Researcher: The binder, an antibody Fv, covers a mostly helical surface of a globin domain-containing protein from Gammaproteobacteria, where acidic and amide side chains lie among hydrophobic ones.

Target: MGITRDSKMIDKALIENSFEQAAETLGDITPLVYEQFFAQFPEAEELFNIKGPQFNADLKNKMVSDALYTFMEYLDTPEEVEIVFKYTIPQHVDLNIPMKYFTGLLSAVAQVVCDTTPDQDKAATSASWSALLAKFDALVVKYSTE

Starting design: VH: QVQLQESGAELVRPGASVKLSCKASGYSIIYSSMNWVKQRPGQGLEWIGNIYPFEGYTNYNQKFKDKATLTVDKSSNTAYIQLSSPTSEDSAVYYCTRLTVIIQYWGQGTTLTVSA VL: DIQLTQSPALMSASPGEKVTMTCSASSSVNYIYWYQQKPRSSPKPWIYLTSLLKSGVPARFSGSGSGTSYSLTISSMEAEDAATYYCQQLYSTPFTFGGGTKLELK

Structure prediction before any mutation:
């Protein structure tokens, strides 16, 4: 147990401040998150073509909102997020939704938010987001059969 | 301050594999993509491909699929492009770029010359 | 693959003249990104998300468009604006560029 924990600490204030700065600069980030996500996974777009344009837009907004809420909840009560993942990840596996889309959407949110961070703060902010994403990836691995 | 620093100019023989590097400073490349762009003298810009280190994926322009291999060394915050079996058609400036919906960072470019 | 066609390939403008160049996509994209490139230099990001100017870009530049049709406009040409301009889409891989518009000072 001789490893330092400081190099893997998630700085809650940096995460929260980066969200606030992105919201002030960009307003609603949902369209940009999906632009980023579908550029990487264009085939995933058909997962959102279930019903009419309004329903699909509402679904996209809900999923980004849920991701943001889950990131924030992890900063305060990570054990609650783990409980949510314990049940939701197997449900996604049962629906044959590739886990790369799950983590890919989370990563797209982080990219949009971090890219908006001023250059002087970007090194520290991106390190905290990378640590947060690594925690979420570990949960996905833990609760998937793959 | 954010910077993409590319390796220096290269002169290689045809067929001799070459690996170009791009070191990022001022941010972590793990959570983002790194892209590579080719520009031949007097020509336009061609996107070669990108790599997403966190997700572990690469995407290649089909034209370059058998030519280029993209990798990342996370510990050194450095991206690489390896060009196999270079010919004179591969003589160009190679740029590493971060291309997202918000950010378009460009390295200074690396000139590769493949001798005839 | 989404093809981007820039028009015209070459144009000239006198100081003070309004300049407009276009970027046409073979299928709908949501945003276009513009770069300015001068000889022996890397491309400089110029306009992102179709209409937002990068820091340091003069206010005489503007971008507009939607769907498949996009444009870059200079309200009043200055000598320093002579360069080649490229458009790019980041909607789907391969992230293609247009062929460029070379703008020369008349």
């Amino acid at each position: 147990m001789g490893i330092t924990r400081d190099s893997k600490m998630i700085d809650k204030a940096l995460i929260e401040n980066s969200f606030e700065q992105a919201a002030e600069t960009l307003g609603d980030i949902t369209p940009l998150v999906y632009e980023q996500f579908f550029a990487q996974f264009p085939e995933a777009e058909e997962l959102f073509n279930i019903k009419g344009p309004q329903f699909n837009a509402d679904l996209k907004n809900k999923m980004v909102s849920d991701a943001l809420y889950t990131f924030m909840e992890y900063l305060d009560t990570p054990e609650e997020v783990e409980i949510v993942f314990k049940y939701t990840i197997p449900q996604h596996v049962d629906l044959n939704i590739p886990m790369k889309y799950f983590t890919g959407l989370l990563s797209a949110v982080a990219q949009v938010v971090c890219d908006t961070t001023p250059d002087q703060d970007k090194a520290a902010t991106s390190a905290s987001w990378s640590a947060l994403l690594a925690k979420f990836d570990a949960l996905v691995v833990k609760y998937s059969t793959e | 301050q954010v910077q993409l620093q590319e390796s220096g100019a290269e002169l290689v023989r045809p067929g001799a594999s070459v690996k170009l590097s791009c070191k990022a400073s001022g941010y972590s490349i793990i959570y983002s993509s790194m892209n590579w762009v080719k520009q031949r003298p007097g020509q336009g810009l061609e996107w070669i491909g990108n790599i997403y280190p966190f997700e572990g994926y690469t995407n290649y322009n089909q034209k370059f699929k058998d030519k280029a291999t993209l990798t990342v060394d996370k510990s050194s915050n450095t991206a690489y492009i390896q060009l196999s079996s270079p010919t004179s058609e591969d003589s160009a400036v190679y740029y590493c770029t971060r291309l997202t919906v918000i950010i378009q960072y460009w390295g200074q470019g690396t000139t590769l010359t493949v001798s005839a | 693959d989404i093809q981007l066609t820039q028009s015209p390939a070459l144009m000239s403008a006198s100081p003070g003249e309004k300049v407009t160049m276009t970027c046409s996509a073979s299928s709908s994209v949501n945003y276009i990104y513009w770069y300015q490139q001068k000889p022996r230099s890397s491309p400089k990001p110029w306009i992102y998300l179709t209409s937002l100017l990068k820091s340091g870009v003069p206010a005489r530049f503007s971008g507009s468009g939607s769907g498949t049709s996009y444009s870059l406009t200079i309200s009043s040409m200055e000598a320093e604006d002579a360069a080649t301009y490229y458009c790019q889409q980041l909607y789907s891989t391969p992230f293609t560029f247009g062929g460029g518009t070379k703008l020369e000072l008349k």

Modeller: Every structure and outcome here is computed, and no binding has been measured. Numbering is sequential along each chain. Binder residues are marked heavy or light, and unmarked ones are the target's.

Researcher: Heavy S32 grazes Q111, and heavy F54 rests against D137. Could heavy S32L+F54H tighten the predicted hold?

Modeller: No, the predicted hold is far looser. No reliable pose emerges, so contacts cannot explain the loss.

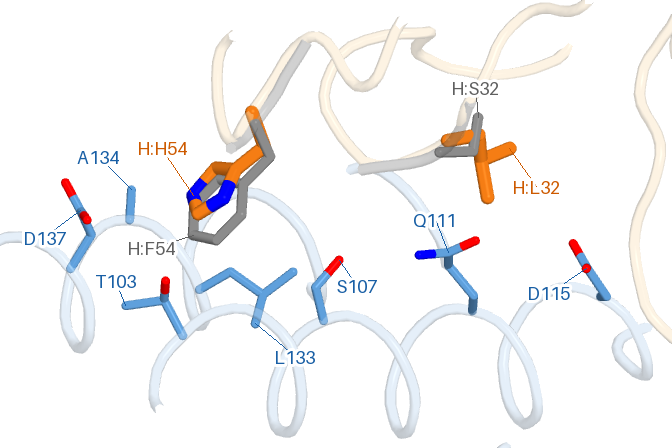
Heavy S32L+F54H overlaid on the earlier pose near Q111 and D137, with old side chains gray, new ones orange and target residues blue. These views use one predicted model apiece and draw its polar contacts as dashes; the text counts only contacts that most of the models share.

Researcher: Heavy Y31 touches Q111, C114 and L133, heavy Y52 meets Q40, and light Y31 covers L32 and E35. Is heavy Y31F+Y52L + light Y31F a stronger binder in the model?

Modeller: Yes, it is predicted stronger and becomes the working design. Heavy F31 adds A110 and W129, heavy L52 adds F41, and light F31 keeps the same partners. The extra hydrophobic contact probably helps, though no substitution is isolated.

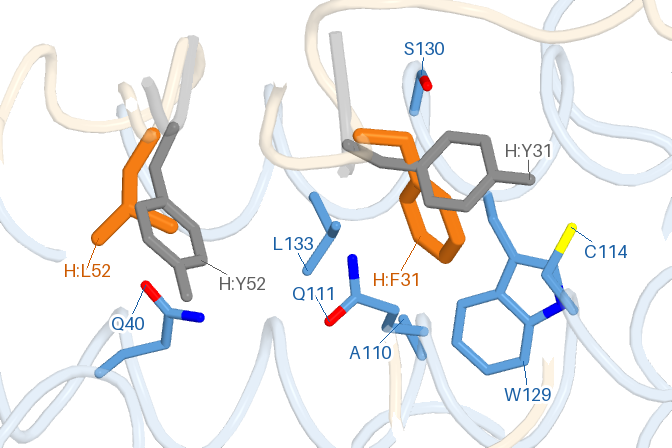
Heavy Y31F+Y52L with Q40, A110 and W129.

Researcher: Light N30 hydrogen-bonds to E35, light L49 brushes L32, and light Y91 leans on E35. Should I expect light N30I+L49A+Y91S to change binding?

Modeller: Expect it to become far worse, with no dependable pose. Isoleucine cannot make that side-chain hydrogen bond and the other replacements are smaller, so the grip around E35 may suffer.

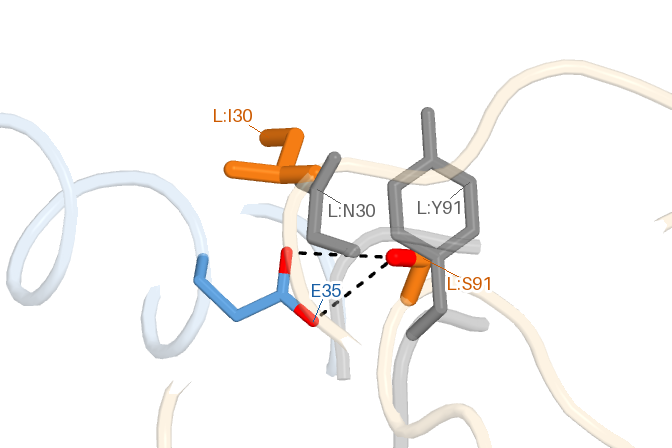
Light N30I+Y91S beside E35.

Researcher: Light F31 lies against L32 and E35, and light Y91 against E35. Could light F31Y+Y91K tighten the modelled hold?

Modeller: Yes, the computed hold is tighter, and both carry forward. Light Y31 keeps those partners, light K91 only skims E35 and A39, and heavy G26 loses its backbone hydrogen bond with A123. Positive charge near E35 may help, but the contacts offer no clear explanation.

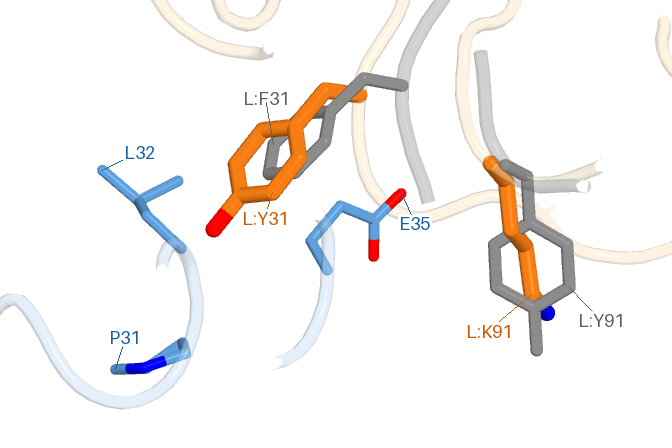
Light F31Y+Y91K with P31, L32 and E35.

Researcher: Heavy V101 touches E35 and Q36, its backbone hydrogen-bonding to Q36. With light Y31 and light K91 placed as you describe, is heavy V101Y + light Y31H+K91Q predicted to be stronger?

Modeller: No, it is predicted far weaker and cannot be placed reliably. Tyrosine may be too bulky at heavy 101, though either light substitution could be responsible.

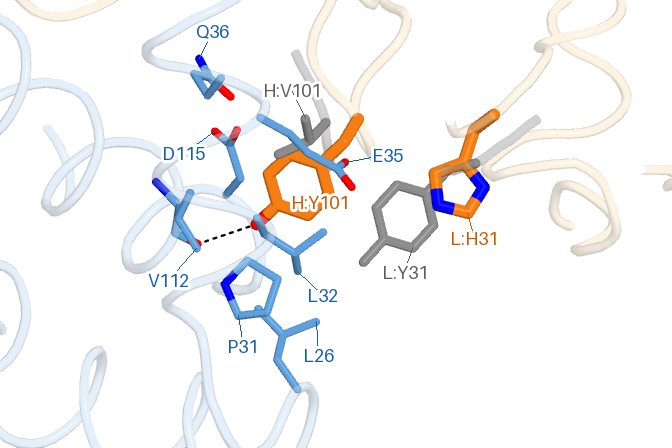
Heavy V101Y + light Y31H near L32, E35 and Q36.

Researcher: Heavy S32's backbone hydrogen-bonds to Q111, heavy Y105 bonds to K122, and light Y31 covers L32 and E35. Should I expect heavy S32L+Y105N + light Y31P to leave binding intact?

Modeller: Expect a large change for the worse. Neither new heavy residue keeps steady contact, and light P31 just grazes E35. Light N30 releases E35 and light L49 releases L32, despite new heavy-chain contacts with T103 and L32. Proline may distort the light-chain loop.

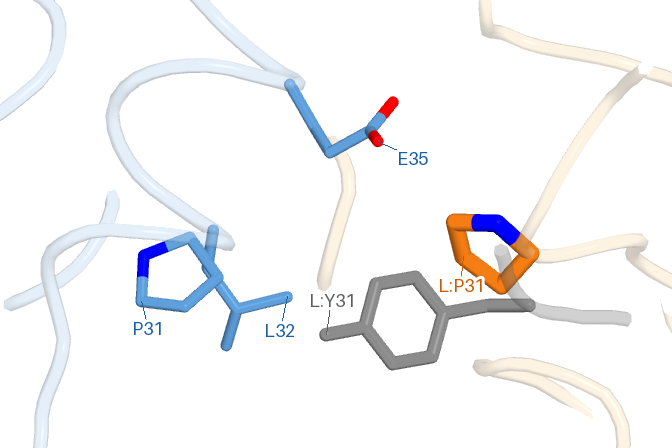
Light Y31P with P31, L32 and E35.

Researcher: Light N30 hydrogen-bonds to E35, and light F95 sits on A39. Could light N30D+F95W give a tighter predicted hold?

Modeller: No, a looser one is predicted. Light W95 still meets A39, but light D30 trades the hydrogen bond for a negative charge beside E35, making repulsion the likely cause.

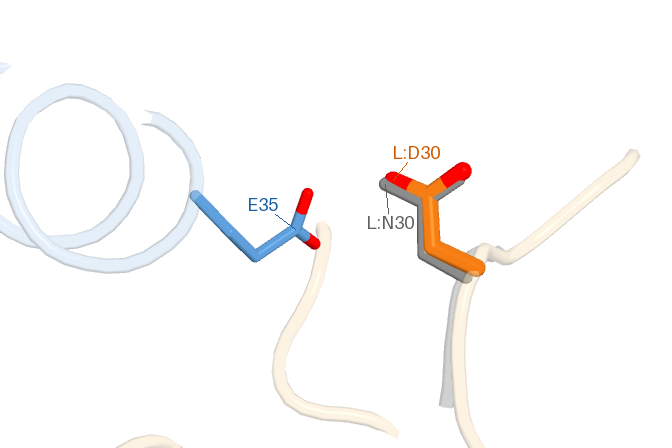
Light N30D beside E35.

Researcher: Heavy Y27 rests on K122, while heavy I29 has no steady partner. Is heavy Y27W+I29S computed to bind more strongly?

Modeller: No, predicted binding is similar, so the working design stays. Heavy W27 keeps K122 and heavy S29 remains unengaged, which may explain it, although heavy F54 loses D137.

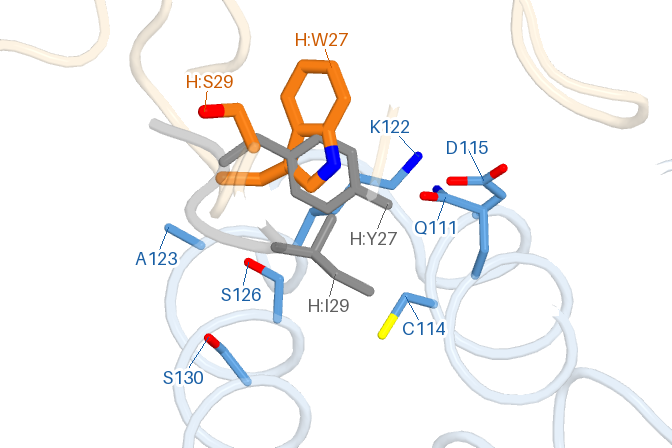
Heavy Y27W+I29S near K122 and S126.

Researcher: Heavy L52 contacts Q40, and light L49 contacts L32. Should I expect heavy L52V + light L49F to change binding?

Modeller: Yes, the prediction worsens. Heavy V52 hardly reaches Q40, perhaps being too short. Light F49 keeps L32, but light Y31 loses it, possibly through crowding. Hydrogen bonds to A123 and D115 appear, while one to K122 disappears.

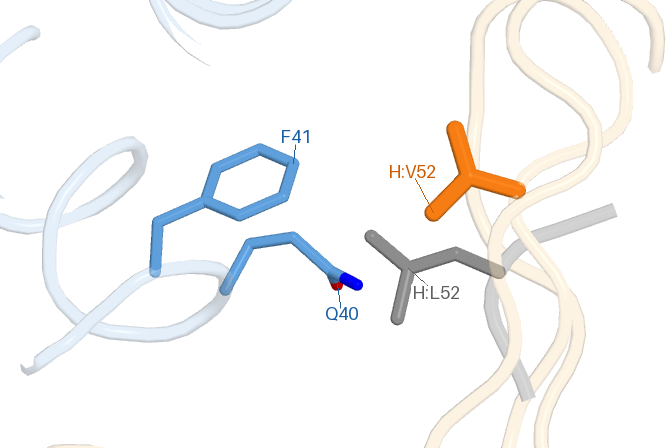
Heavy L52V with Q40 and F41.

Researcher: Heavy E55 touches F41, and heavy V101 touches E35 and Q36. Could heavy E55W+V101T tighten the computed hold?

Modeller: No, the predicted hold stays similar, and neither is kept. Both preserve their contacts, including the backbone bond to Q36, and heavy Y27 gains a hydrogen bond to Q111. Threonine probably fits because its shape resembles valine's.

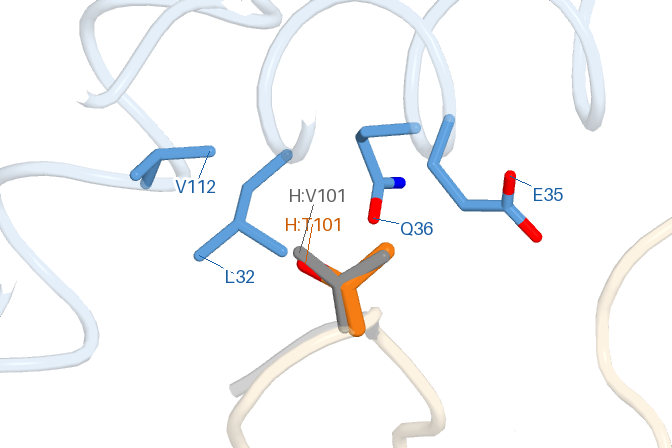
Heavy V101T with E35 and Q36.

Researcher: Heavy I103 lies against D115, and light L49 against L32. Is heavy I103L + light L49N a stronger binder in the model?

Modeller: No, it is modelled as far weaker, without a trustworthy pose. Altered branching beside D115 or a polar amide against L32 could each spoil the fit.

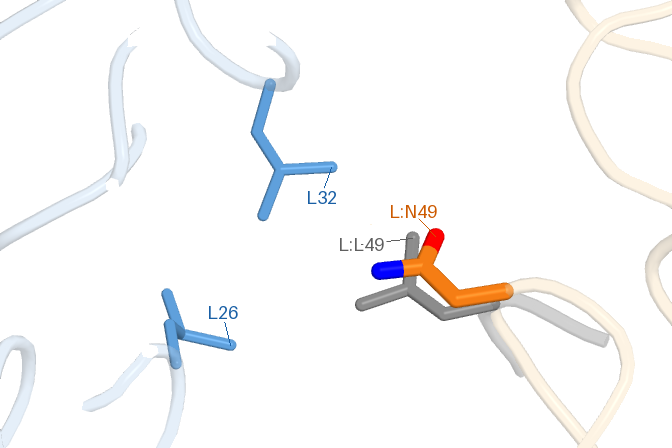
Light L49N overlaid on the earlier pose near L26 and L32.

Researcher: Heavy Y27 meets K122, heavy I29 has no steady contact, and heavy Y57 skims Q40, E43 and K100. Should I expect heavy Y27D+I29V+Y57F to alter binding?

Modeller: Expect it to stay intact, and the working design is unchanged. Heavy D27 meets A123 instead, while the other two make no lasting contact. These side chains seem to contribute little in this design.

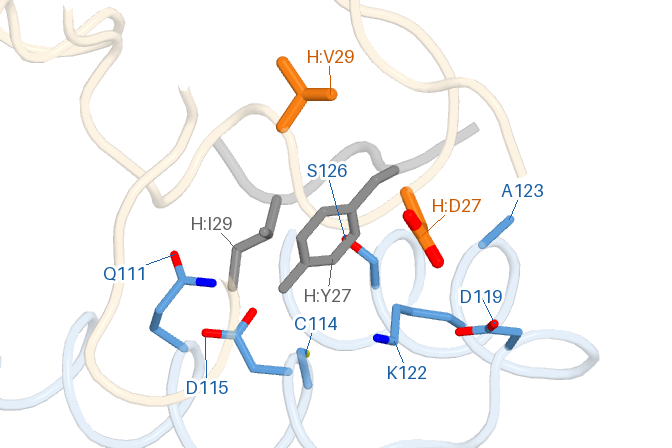
Heavy Y27D+I29V near K122 and A123.

Researcher: Heavy F31 now rests only on L133, and heavy Y57 has those same glancing contacts. Could heavy F31I+Y57M tighten the predicted hold?

Modeller: Yes, the modelled hold is tighter, and both enter the working design. Heavy I31 nestles among Q111, C114, S126, W129 and S130, heavy M57 reaches F41, and heavy G26 regains its bond with A123. Compact isoleucine and flexible methionine may fit better than the rings, though their contributions cannot be separated.

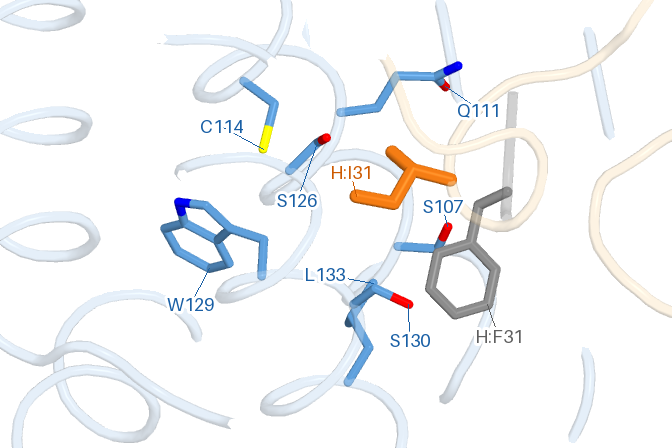
Heavy F31I with C114, W129 and L133.

Researcher: Heavy I31 occupies that pocket, heavy I103 touches D115, and light L90 grazes E35 and A39. Is heavy I31F+I103R + light L90I predicted to be stronger?

Modeller: No, it is predicted weaker. Heavy F31 exchanges S126 and S130 for A110 and L133, heavy S28 loses its backbone bond to S126, and light I90 brushes only A39. Heavy R103 hydrogen-bonds to D115's backbone but lies near K122, so repulsion may compound the poorer loop fit.

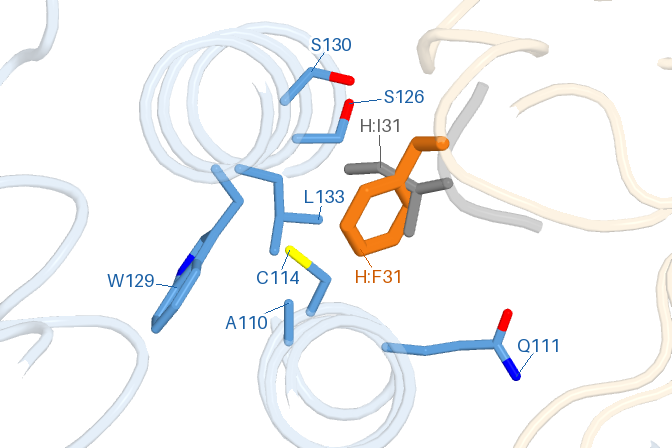
Heavy I31F with A110, S126 and W129.

Researcher: Light T93 skims A39, and light F95 rests on it. Should I expect light T93D+F95Y to change binding?

Modeller: No, predicted binding stays intact, and neither carries forward. Light Y95 adds a hydrogen bond to A39's backbone, while light D93 has no steady contact. The new bond may merely replace one with water.

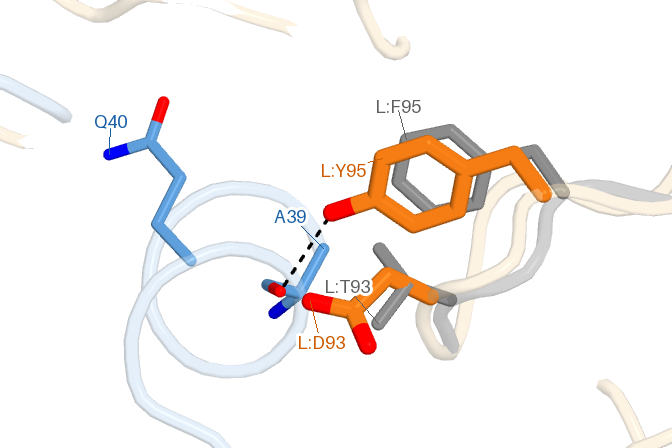
Light T93D+F95Y with A39 and Q40.

Researcher: Heavy Y27 now touches C114, K122 and S126 and hydrogen-bonds to D115. Heavy I31 fills its pocket, and heavy S32 is unengaged. Could heavy Y27M+I31N+S32R tighten the modelled hold?

Modeller: No, the predicted hold loosens. Heavy R32 forms a salt bridge with D115, but heavy M27 keeps only K122 and heavy N31 scarcely reaches Q111. Bonds to A123 and S126 vanish, as does heavy M57's contact with F41. These losses probably outweigh the bridge.

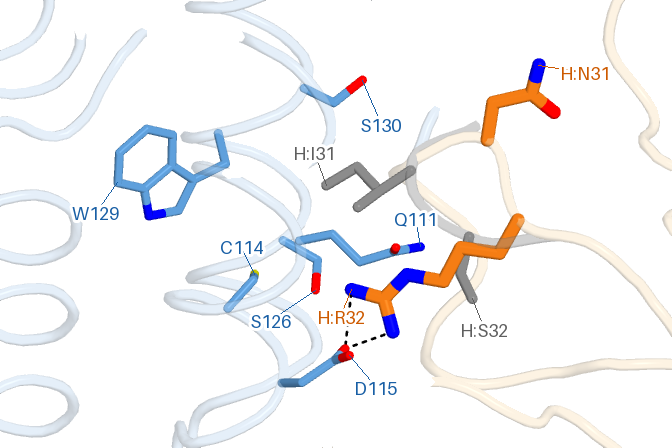
Heavy I31N+S32R with Q111, D115 and W129.

Researcher: Which design comes out best?

Modeller: The one with heavy Y31I+Y52L+Y57M + light Y91K, predicted to bind far better than the start, with a confidently modelled interface: VH: QVQLQESGAELVRPGASVKLSCKASGYSIIISSMNWVKQRPGQGLEWIGNILPFEGMTNYNQKFKDKATLTVDKSSNTAYIQLSSPTSEDSAVYYCTRLTVIIQYWGQGTTLTVSA VL: DIQLTQSPALMSASPGEKVTMTCSASSSVNYIYWYQQKPRSSPKPWIYLTSLLKSGVPARFSGSGSGTSYSLTISSMEAEDAATYYCQQLKSTPFTFGGGTKLELK

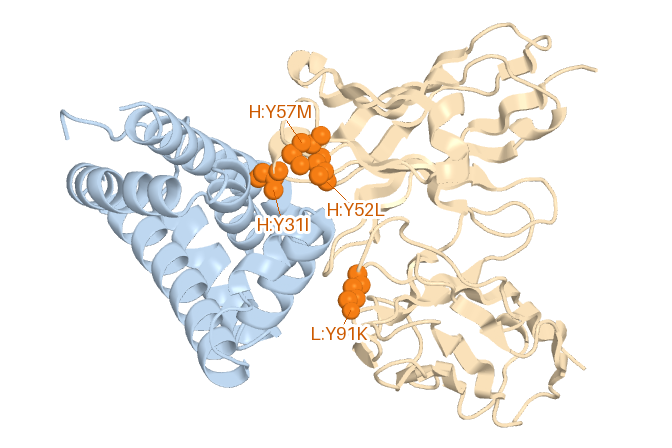
The final complex, target pale blue and binder pale orange, with side chains changed from the start as orange spheres.

Researcher: What does this target want from a binder?

Modeller: The predictions favor aliphatic side chains on the heavy loops: isoleucine at heavy 31 against C114 and W129, leucine at heavy 52 against Q40, and methionine at heavy 57 against F41. D115 takes hydrogen bonds from heavy Y27 and heavy T100, flanked by heavy I102 and heavy I103, while heavy Y105 bonds to D119 and K122. A small branched residue suits heavy 101. Around L32 and E35, they favor a neutral hydrogen-bond donor at light 30, tyrosine or phenylalanine at light 31, leucine at light 49 and possibly lysine at light 91.

Every trial combines substitutions, so blame is tentative, but the predictions argue against like charges beside E35 or K122, bulk at heavy 32 or heavy 101, proline at light 31, and giving up broad packing for one salt bridge.